# Design review: a nanobody against a DUF6318 protein

The target is the DUF6318 domain-containing protein from Sediminihabitans luteus.

Target sequence: MLATGGCTGGGAAQGAASPPASSAPTVSGSSEPTATTVTPTPAATPTATGTAVKPVRPADLDRTDARGAEAAATYFLELYPYVMATGDTAEWDAMTFEKTCEFCTKISDAALAYSAGGKSVTGGDVHLGAVERLSKDSLTGIYPVRVNIRQDDSTLLDSSGSTIQVLEGISSTLIVETVRDDTGWLVAAVSVDA

Starting nanobody, numbered sequentially along the chain: QVQLVESGGGLVQPGGSLRLSCAASRSISSFLLVGWYRQAPGKERESVASHTFLGKINYADSVKGRFTISRDNAKNTVYLQMNSLKPEDTAVYYCTTRKSVLSRRSWGQGTQVTVSS

The two are predicted to dock like this:
Amino acid sequence: MLATGGCTGGGAAQGAASPPASSAPTVSGSSEPTATTVTPTPAATPTATGTAVKPVRPADLDRTDARGAEAAATYFLELYPYVMATGDTAEWDAMTFEKTCEFCTKISDAALAYSAGGKSVTGGDVHLGAVERLSKDSLTGIYPVRVNIRQDDSTLLDSSGSTIQVLEGISSTLIVETVRDDTGWLVAAVSVDA
Amino acid sequence: QVQLVESGGGLVQPGGSLRLSCAASRSISSFLLVGWYRQAPGKERESVASHTFLGKINYADSVKGRFTISRDNAKNTVYLQMNSLKPEDTAVYYCTTRKSVLSRRSWGQGTQVTVSS
Repeated sequence: MLATGGCTGGGAAQGAASPPASSAPTVSGSSEPTATTVTPTPAATPTATGTAVKPVRPADLDRTDARGAEAAATYFLELYPYVMATGDTAEWDAMTFEKTCEFCTKISDAALAYSAGGKSVTGGDVHLGAVERLSKDSLTGIYPVRVNIRQDDSTLLDSSGSTIQVLEGISSTLIVETVRDDTGWLVAAVSVDA
Repeated sequence: QVQLVESGGGLVQPGGSLRLSCAASRSISSFLLVGWYRQAPGKERESVASHTFLGKINYADSVKGRFTISRDNAKNTVYLQMNSLKPEDTAVYYCTTRKSVLSRRSWGQGTQVTVSS
């Protein structure tokens, strides 16, 4: 479960920590991608200020191949803390295949419910680690993308700014199942890689 | 997980028709794939037909034009209409579903179809 007030529709149990420590000589390259594949503009210190910044839409979303799928998966995960903090679900919903993605719709519903109730979420930034494109499924057209994530601690606040709940950050590996149709990339499912 | 129960198999003469049904124990409307496989004696299980969440339908070349997969999400049921049956269609037919591309397939126990003159 992502840090969503403990009762969220996230549904994913966040269990696995990312194991970054590898000493294999060529594998230091697998730790090398710890240099984020996201924008190379991170502040020197994590910006866990509680103000969510809307991620910039990557140009690779226009691609129709596995690299486009990877861009869609990572962009979608980076949208999460913004959506929870602001209740602005428009981009999230546009990328959601609602018939199949229970995780996606539960997050949208939770974000809207918090916003309507005057609640807000601060913190909870998502940091992406290793990203792996898995083989396209020819029957469904799904491009699965495996993503290691680390989520910072987050805080759910009521309308007066008082803390309702503090949620510990987690590390997990997620599978984001993407598909492209005439409208662009859609997320068909998000699950924990167990 | 989901339980699948096939029905509608039986003995039929060549040229005949059968309609197989697969009842699911819960909603499968959110599943990425439903389909039919078959296994003849001494052969590996093979795909017959599949129906994806985007509406794409695939058939094995050996059954195109003769078999039709469909589903009724309100009834949680998948169908396989089999026309112009041939002796080589004799097999156990299995219903299958897959919630995601990396999850295990769910399988029914199968229903026997026998086409004999």

Every structure and outcome described here comes from a prediction model, and none has been measured.

## CDR2 beside target Leu139 and Phe97

Round 1 makes p.Asn58His in the binder's CDR2, and the design is predicted to bind better. Asn58 only grazes target Leu139, whereas His58 rests against it. The imidazole ring probably offers the leucine a broader surface than the small, polar amide does. His58 is carried into the template, the best design so far, on which each new mutation is made and judged.

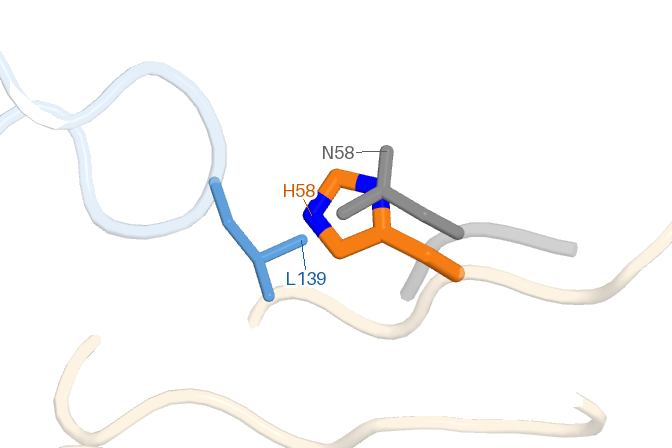
Close-up of p.Asn58His with target Leu139, showing the old side chain in gray, the new one in orange and the target in blue. Only one of the repeated predictions is pictured each time, with dashes for its possible hydrogen bonds; the text follows the consensus of the predictions, so the two can differ.

In round 2, p.Leu54Ile in CDR2 is expected to hurt binding. Both isomers lie against target Phe97, and binder Thr52 even gains contact with target Thr140, so the contacts do not explain the loss. Isoleucine branches closer to the backbone, which may suit this loop less well. Leu54 stays.

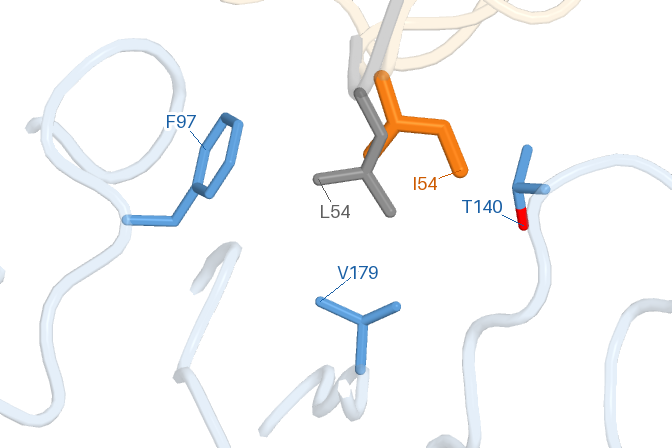
Close-up of p.Leu54Ile with target Phe97, Thr140 and Val179.

Round 3 makes p.Phe53Leu one position earlier, and computed binding goes down sharply. Phe53 sits in a largely hydrophobic patch formed by target Phe97, Thr100, Ile142, Val179 and Ala188. With leucine, the model cannot place the binder reliably, leaving no new contacts to interpret. A smaller side chain presumably fails to span the patch as the flat ring does, and the template keeps Phe53.

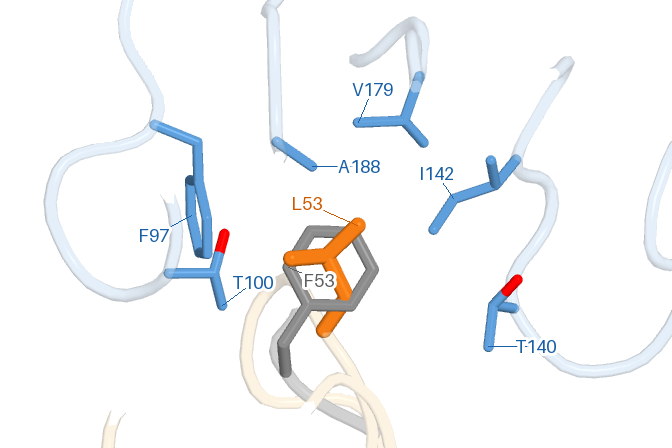
Close-up of p.Phe53Leu with target Phe97, Thr100, Ile142, Val179 and Ala188.

## Contacts with target Lys99 and Leu139

In round 4, p.Ser29Lys in CDR1 leaves predicted binding about the same. Serine and lysine alike only brush target Lys99. The added positive charge brings no evident penalty, perhaps because the two flexible lysines can turn away from each other into solvent. The mutation is not carried forward.

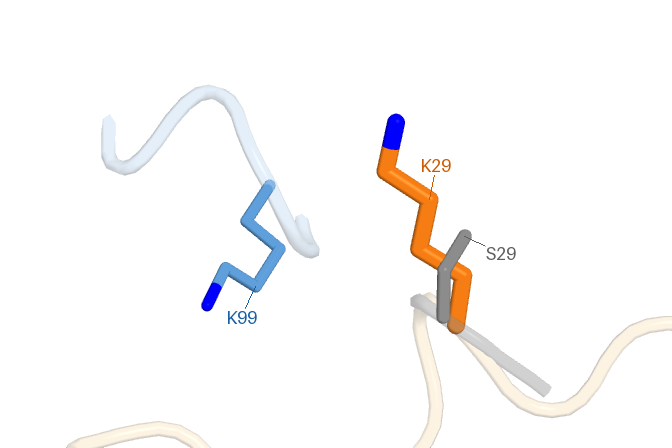
Close-up of p.Ser29Lys with target Lys99.

Round 5 introduces p.Ser50Arg in CDR2, which is predicted to impair binding. Ser50 hardly reaches target Leu139. Arginine does lie against it, but binder His58 loses its own contact with that leucine. The long, charged side chain appears to displace a more suitable partner for this nonpolar residue, so Ser50 remains.

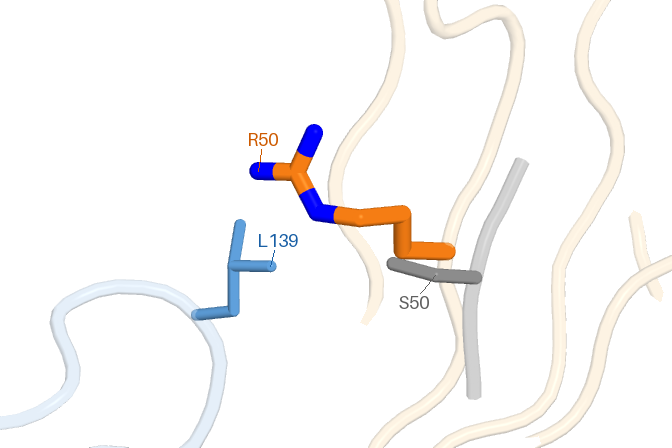
Close-up of p.Ser50Arg with target Leu139.

## The CDR2 loop between target Phe97 and Thr140

In round 6, p.Phe53Trp is strongly disfavored by the calculation. Phenylalanine's fit among target Phe97, Thr100, Ile142, Val179 and Ala188 gives way to a complex too uncertain to interpret. Tryptophan is still aromatic, but its double ring may be too bulky. Taken with the leucine result, this suggests a site that selects for size and shape as well as hydrophobicity. Phe53 is retained.

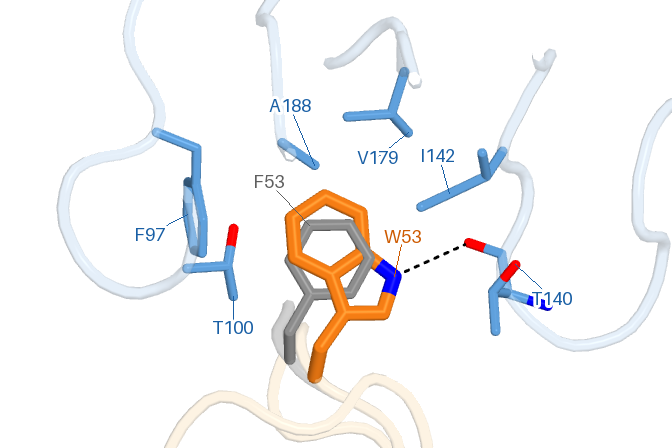
Close-up of p.Phe53Trp with target Phe97, Thr100, Ile142, Val179 and Ala188.

Round 7 makes p.Leu54Phe, and the design is predicted to bind far worse. Leu54 leans on target Phe97, where a second aromatic ring might seem a natural partner, yet the mutant yields no trustworthy binding geometry. The rigid ring may not fit the space that leucine occupies, a sensitivity to shape that would also account for the isoleucine result. The template is unchanged.

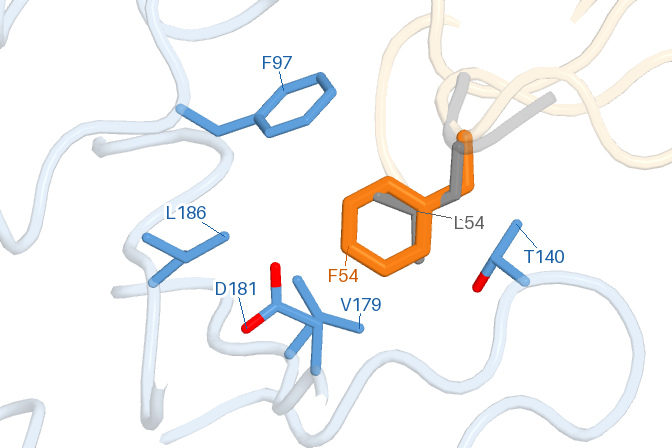
Close-up of p.Leu54Phe with target Phe97, Thr140, Val179, Asp181 and Leu186.

With p.Thr52Ser in round 8, computed binding goes up by a large margin. Thr52 only skims target Leu139 and Thr140, while the smaller Ser52 settles against Thr140. Binder Leu33 now also reaches Thr140, and binder Lys56 gains a hydrogen bond to the backbone of target Ser138. Removing a methyl group while keeping the hydroxyl plausibly lets this target loop seat closer to the nanobody. Ser52 joins His58 in the template.

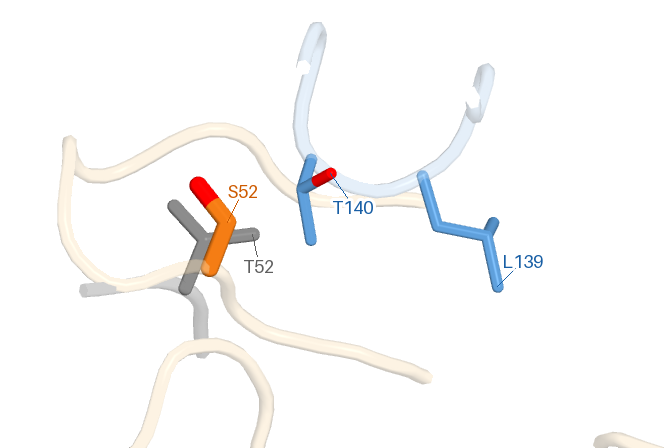
Close-up of p.Thr52Ser with target Leu139 and Thr140.

Round 9 brings p.Leu54Gln, which is expected to hurt binding. In the current template Leu54 meets target Phe97 and Val179, and glutamine does likewise. However, hydrogen bonds disappear between binder Lys56 and the target Ser138 backbone, and between binder Ser100 and target Glu177. A polar amide is probably a poor match for these nonpolar neighbors. Across the variants tried, the position seems to need both leucine's shape and its hydrophobicity, and Leu54 stays.

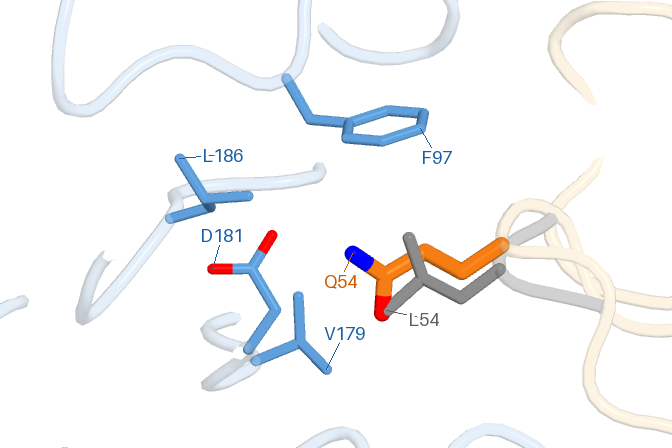
Close-up of p.Leu54Gln with target Phe97, Val179, Asp181 and Leu186.

## CDR3 and CDR1 around target Ile142

In round 10, p.Val101Leu in CDR3 makes no appreciable difference to computed binding. Val101 contacts target Asp137, Thr140, Ile142 and Pro144. Leucine keeps Asp137 and Ile142, gives up Thr140 and Pro144, and adds packing against target Glu177, while the backbone hydrogen bond to Glu177 persists. Elsewhere, binder Ser52 gains target Leu139, binder Leu54 loses target Val179, and binder Ser100 loses its hydrogen bond to Glu177. These shifts may roughly cancel, and Val101 is kept.

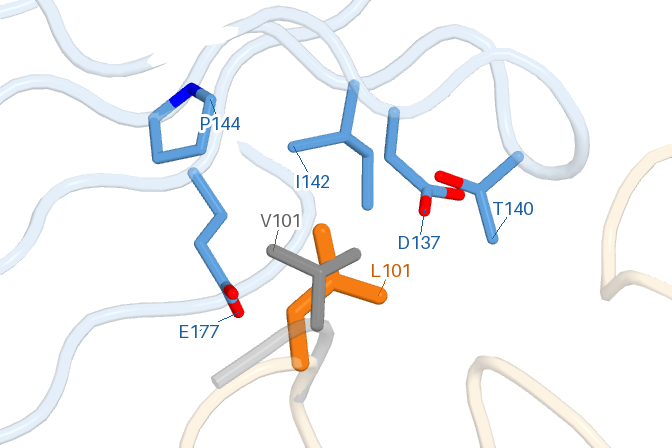
Close-up of p.Val101Leu with target Asp137, Thr140, Ile142, Pro144 and Glu177.

Round 11 introduces p.Leu32Ile in CDR1, which is predicted to improve binding. Ile32 preserves leucine's contacts with target Thr100 and Ile142 and adds target Thr140. Binder Val101 also comes to rest against target Glu177, although binder Ser100 loses its hydrogen bond to that residue. Branching near the backbone seems to put nonpolar surface where Thr140 can meet it. The same swap is disfavored at binder position 54, so even an exchange of isomers depends on its surroundings. Ile32 enters the template.

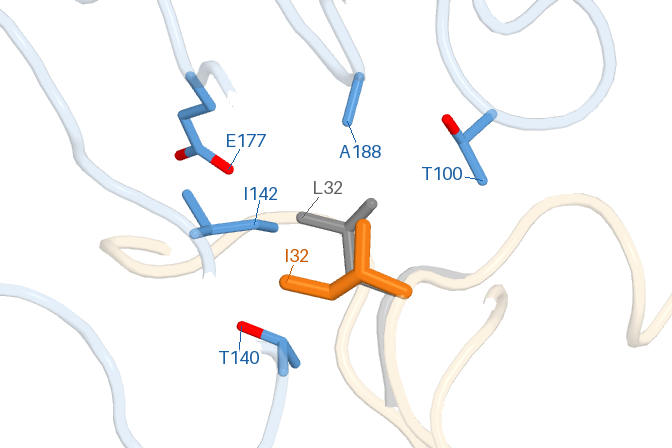
Close-up of p.Leu32Ile with target Thr100, Thr140, Ile142, Glu177 and Ala188.

## CDR3 along target Ile175, Glu177 and Asp137

In round 12, the calculation is essentially indifferent to p.Leu102Val. Either side chain lies against Ile175 on a target strand, and the hydrogen bond from binder Ser100 to target Glu177 returns in the mutant. A shorter aliphatic residue apparently covers this spot adequately. With no clear gain, the template keeps Leu102.

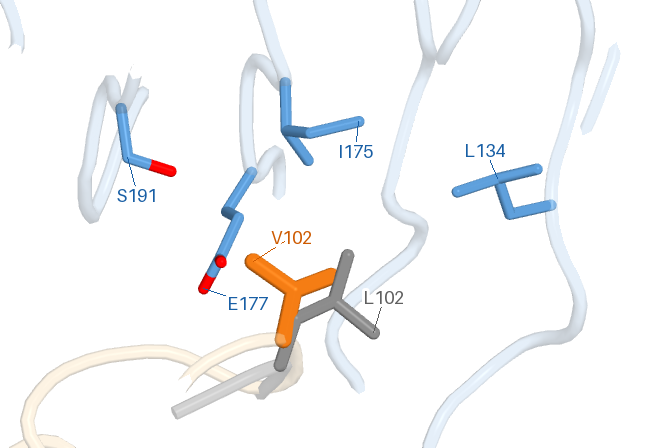
Close-up of p.Leu102Val with target Leu134, Ile175, Glu177 and Ser191.

Round 13 repeats p.Val101Leu, now alongside Ile32, and predicted binding again holds about level. This time both residues contact target Asp137, Ile142, Pro144 and Glu177, and both make the backbone hydrogen bond to Glu177. The salt bridge from binder Arg98 to target Asp137 is lost, and the contacts do not show what offsets it. A backbone bond needs no particular side chain, which may contribute to the tolerance seen in both settings. Val101 remains.

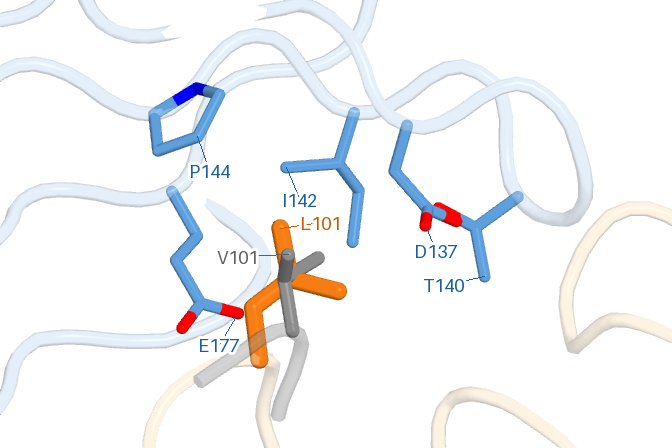
Close-up of p.Val101Leu with target Asp137, Thr140, Ile142, Pro144 and Glu177.

In round 14, p.Ser100Ala is expected neither to help nor to hurt. Binder Ser100 makes only glancing contact with target Glu177 and Ala189, as does alanine, while binder Leu102 gains a backbone hydrogen bond to Glu177. The serine hydroxyl seems dispensable, consistent with its hydrogen bond coming and going in earlier rounds without tracking the outcome. The mutation is not adopted.

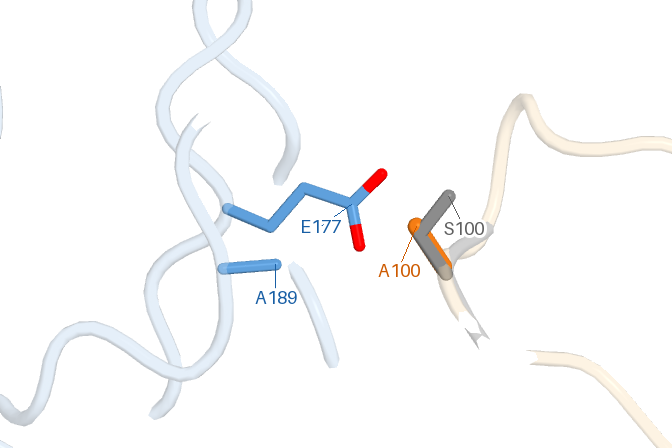
Close-up of p.Ser100Ala with target Glu177 and Ala189.

Round 15 makes p.Arg98Tyr in CDR3, and the design is predicted to bind worse. Arg98 forms a salt bridge with target Asp137. Tyrosine replaces it with a hydrogen bond and lies against target Thr140, and binder Ser100 regains its bond to target Glu177. A neutral ring may complement the aspartate less well than a flexible, positive side chain. Since round 13 loses the bridge at no evident cost, arginine's charge or shape may matter more than that exact pairing. Arg98 stays.

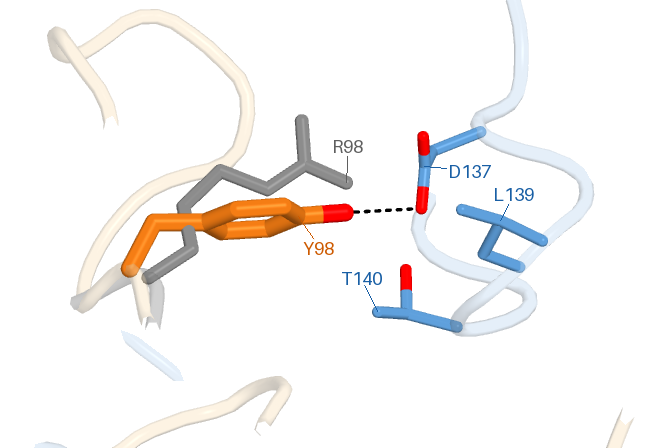
Close-up of p.Arg98Tyr with target Asp137, Leu139 and Thr140.

## The interface as a whole

The best design overall is the template from round 11, carrying p.Leu32Ile/p.Thr52Ser/p.Asn58His. It is predicted to bind far better than the starting nanobody, and its interface is modelled with confidence.

Final sequence: QVQLVESGGGLVQPGGSLRLSCAASRSISSFILVGWYRQAPGKERESVASHSFLGKIHYADSVKGRFTISRDNAKNTVYLQMNSLKPEDTAVYYCTTRKSVLSRRSWGQGTQVTVSS

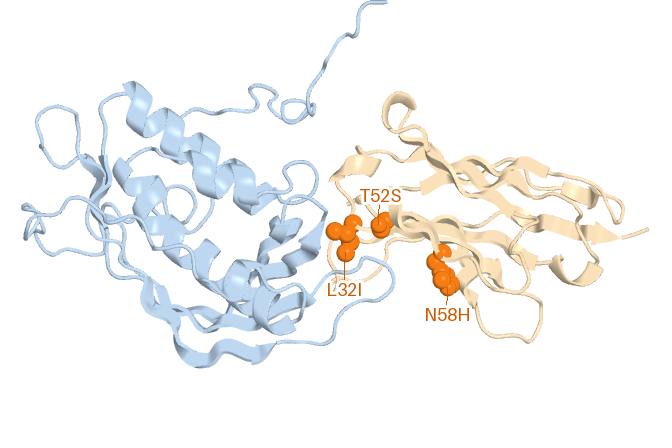
The final complex, with the target in pale blue, the binder in pale orange and the side chains of p.Leu32Ile/p.Thr52Ser/p.Asn58His as orange spheres.

The predictions favor a closely fitted hydrophobic center: phenylalanine at binder position 53 against target Phe97, Thr100, Ile142, Val179 and Ala188, and leucine at 54 against Phe97 and Val179.

The predicted gains all involve the target loop from Asp137 to Ile142. There the calculation favors a small serine at binder position 52, a beta-branched isoleucine at 32 and a histidine ring at 58. Binder Leu33 and Lys56 also contact this loop, though neither is varied, and arginine is preferred to tyrosine at binder position 98, opposite target Asp137. Binder positions 101 and 102 accept either valine or leucine, while the peripheral positions 29 and 100 are indifferent to the mutations tried.

On the binder, the predictions argue against shrinking or enlarging Phe53, reshaping Leu54 or making it polar, and crowding His58 with arginine at position 50. They favor preserving the hydrophobic center and refining the fit around target Leu139 and Thr140 through small changes in side-chain shape.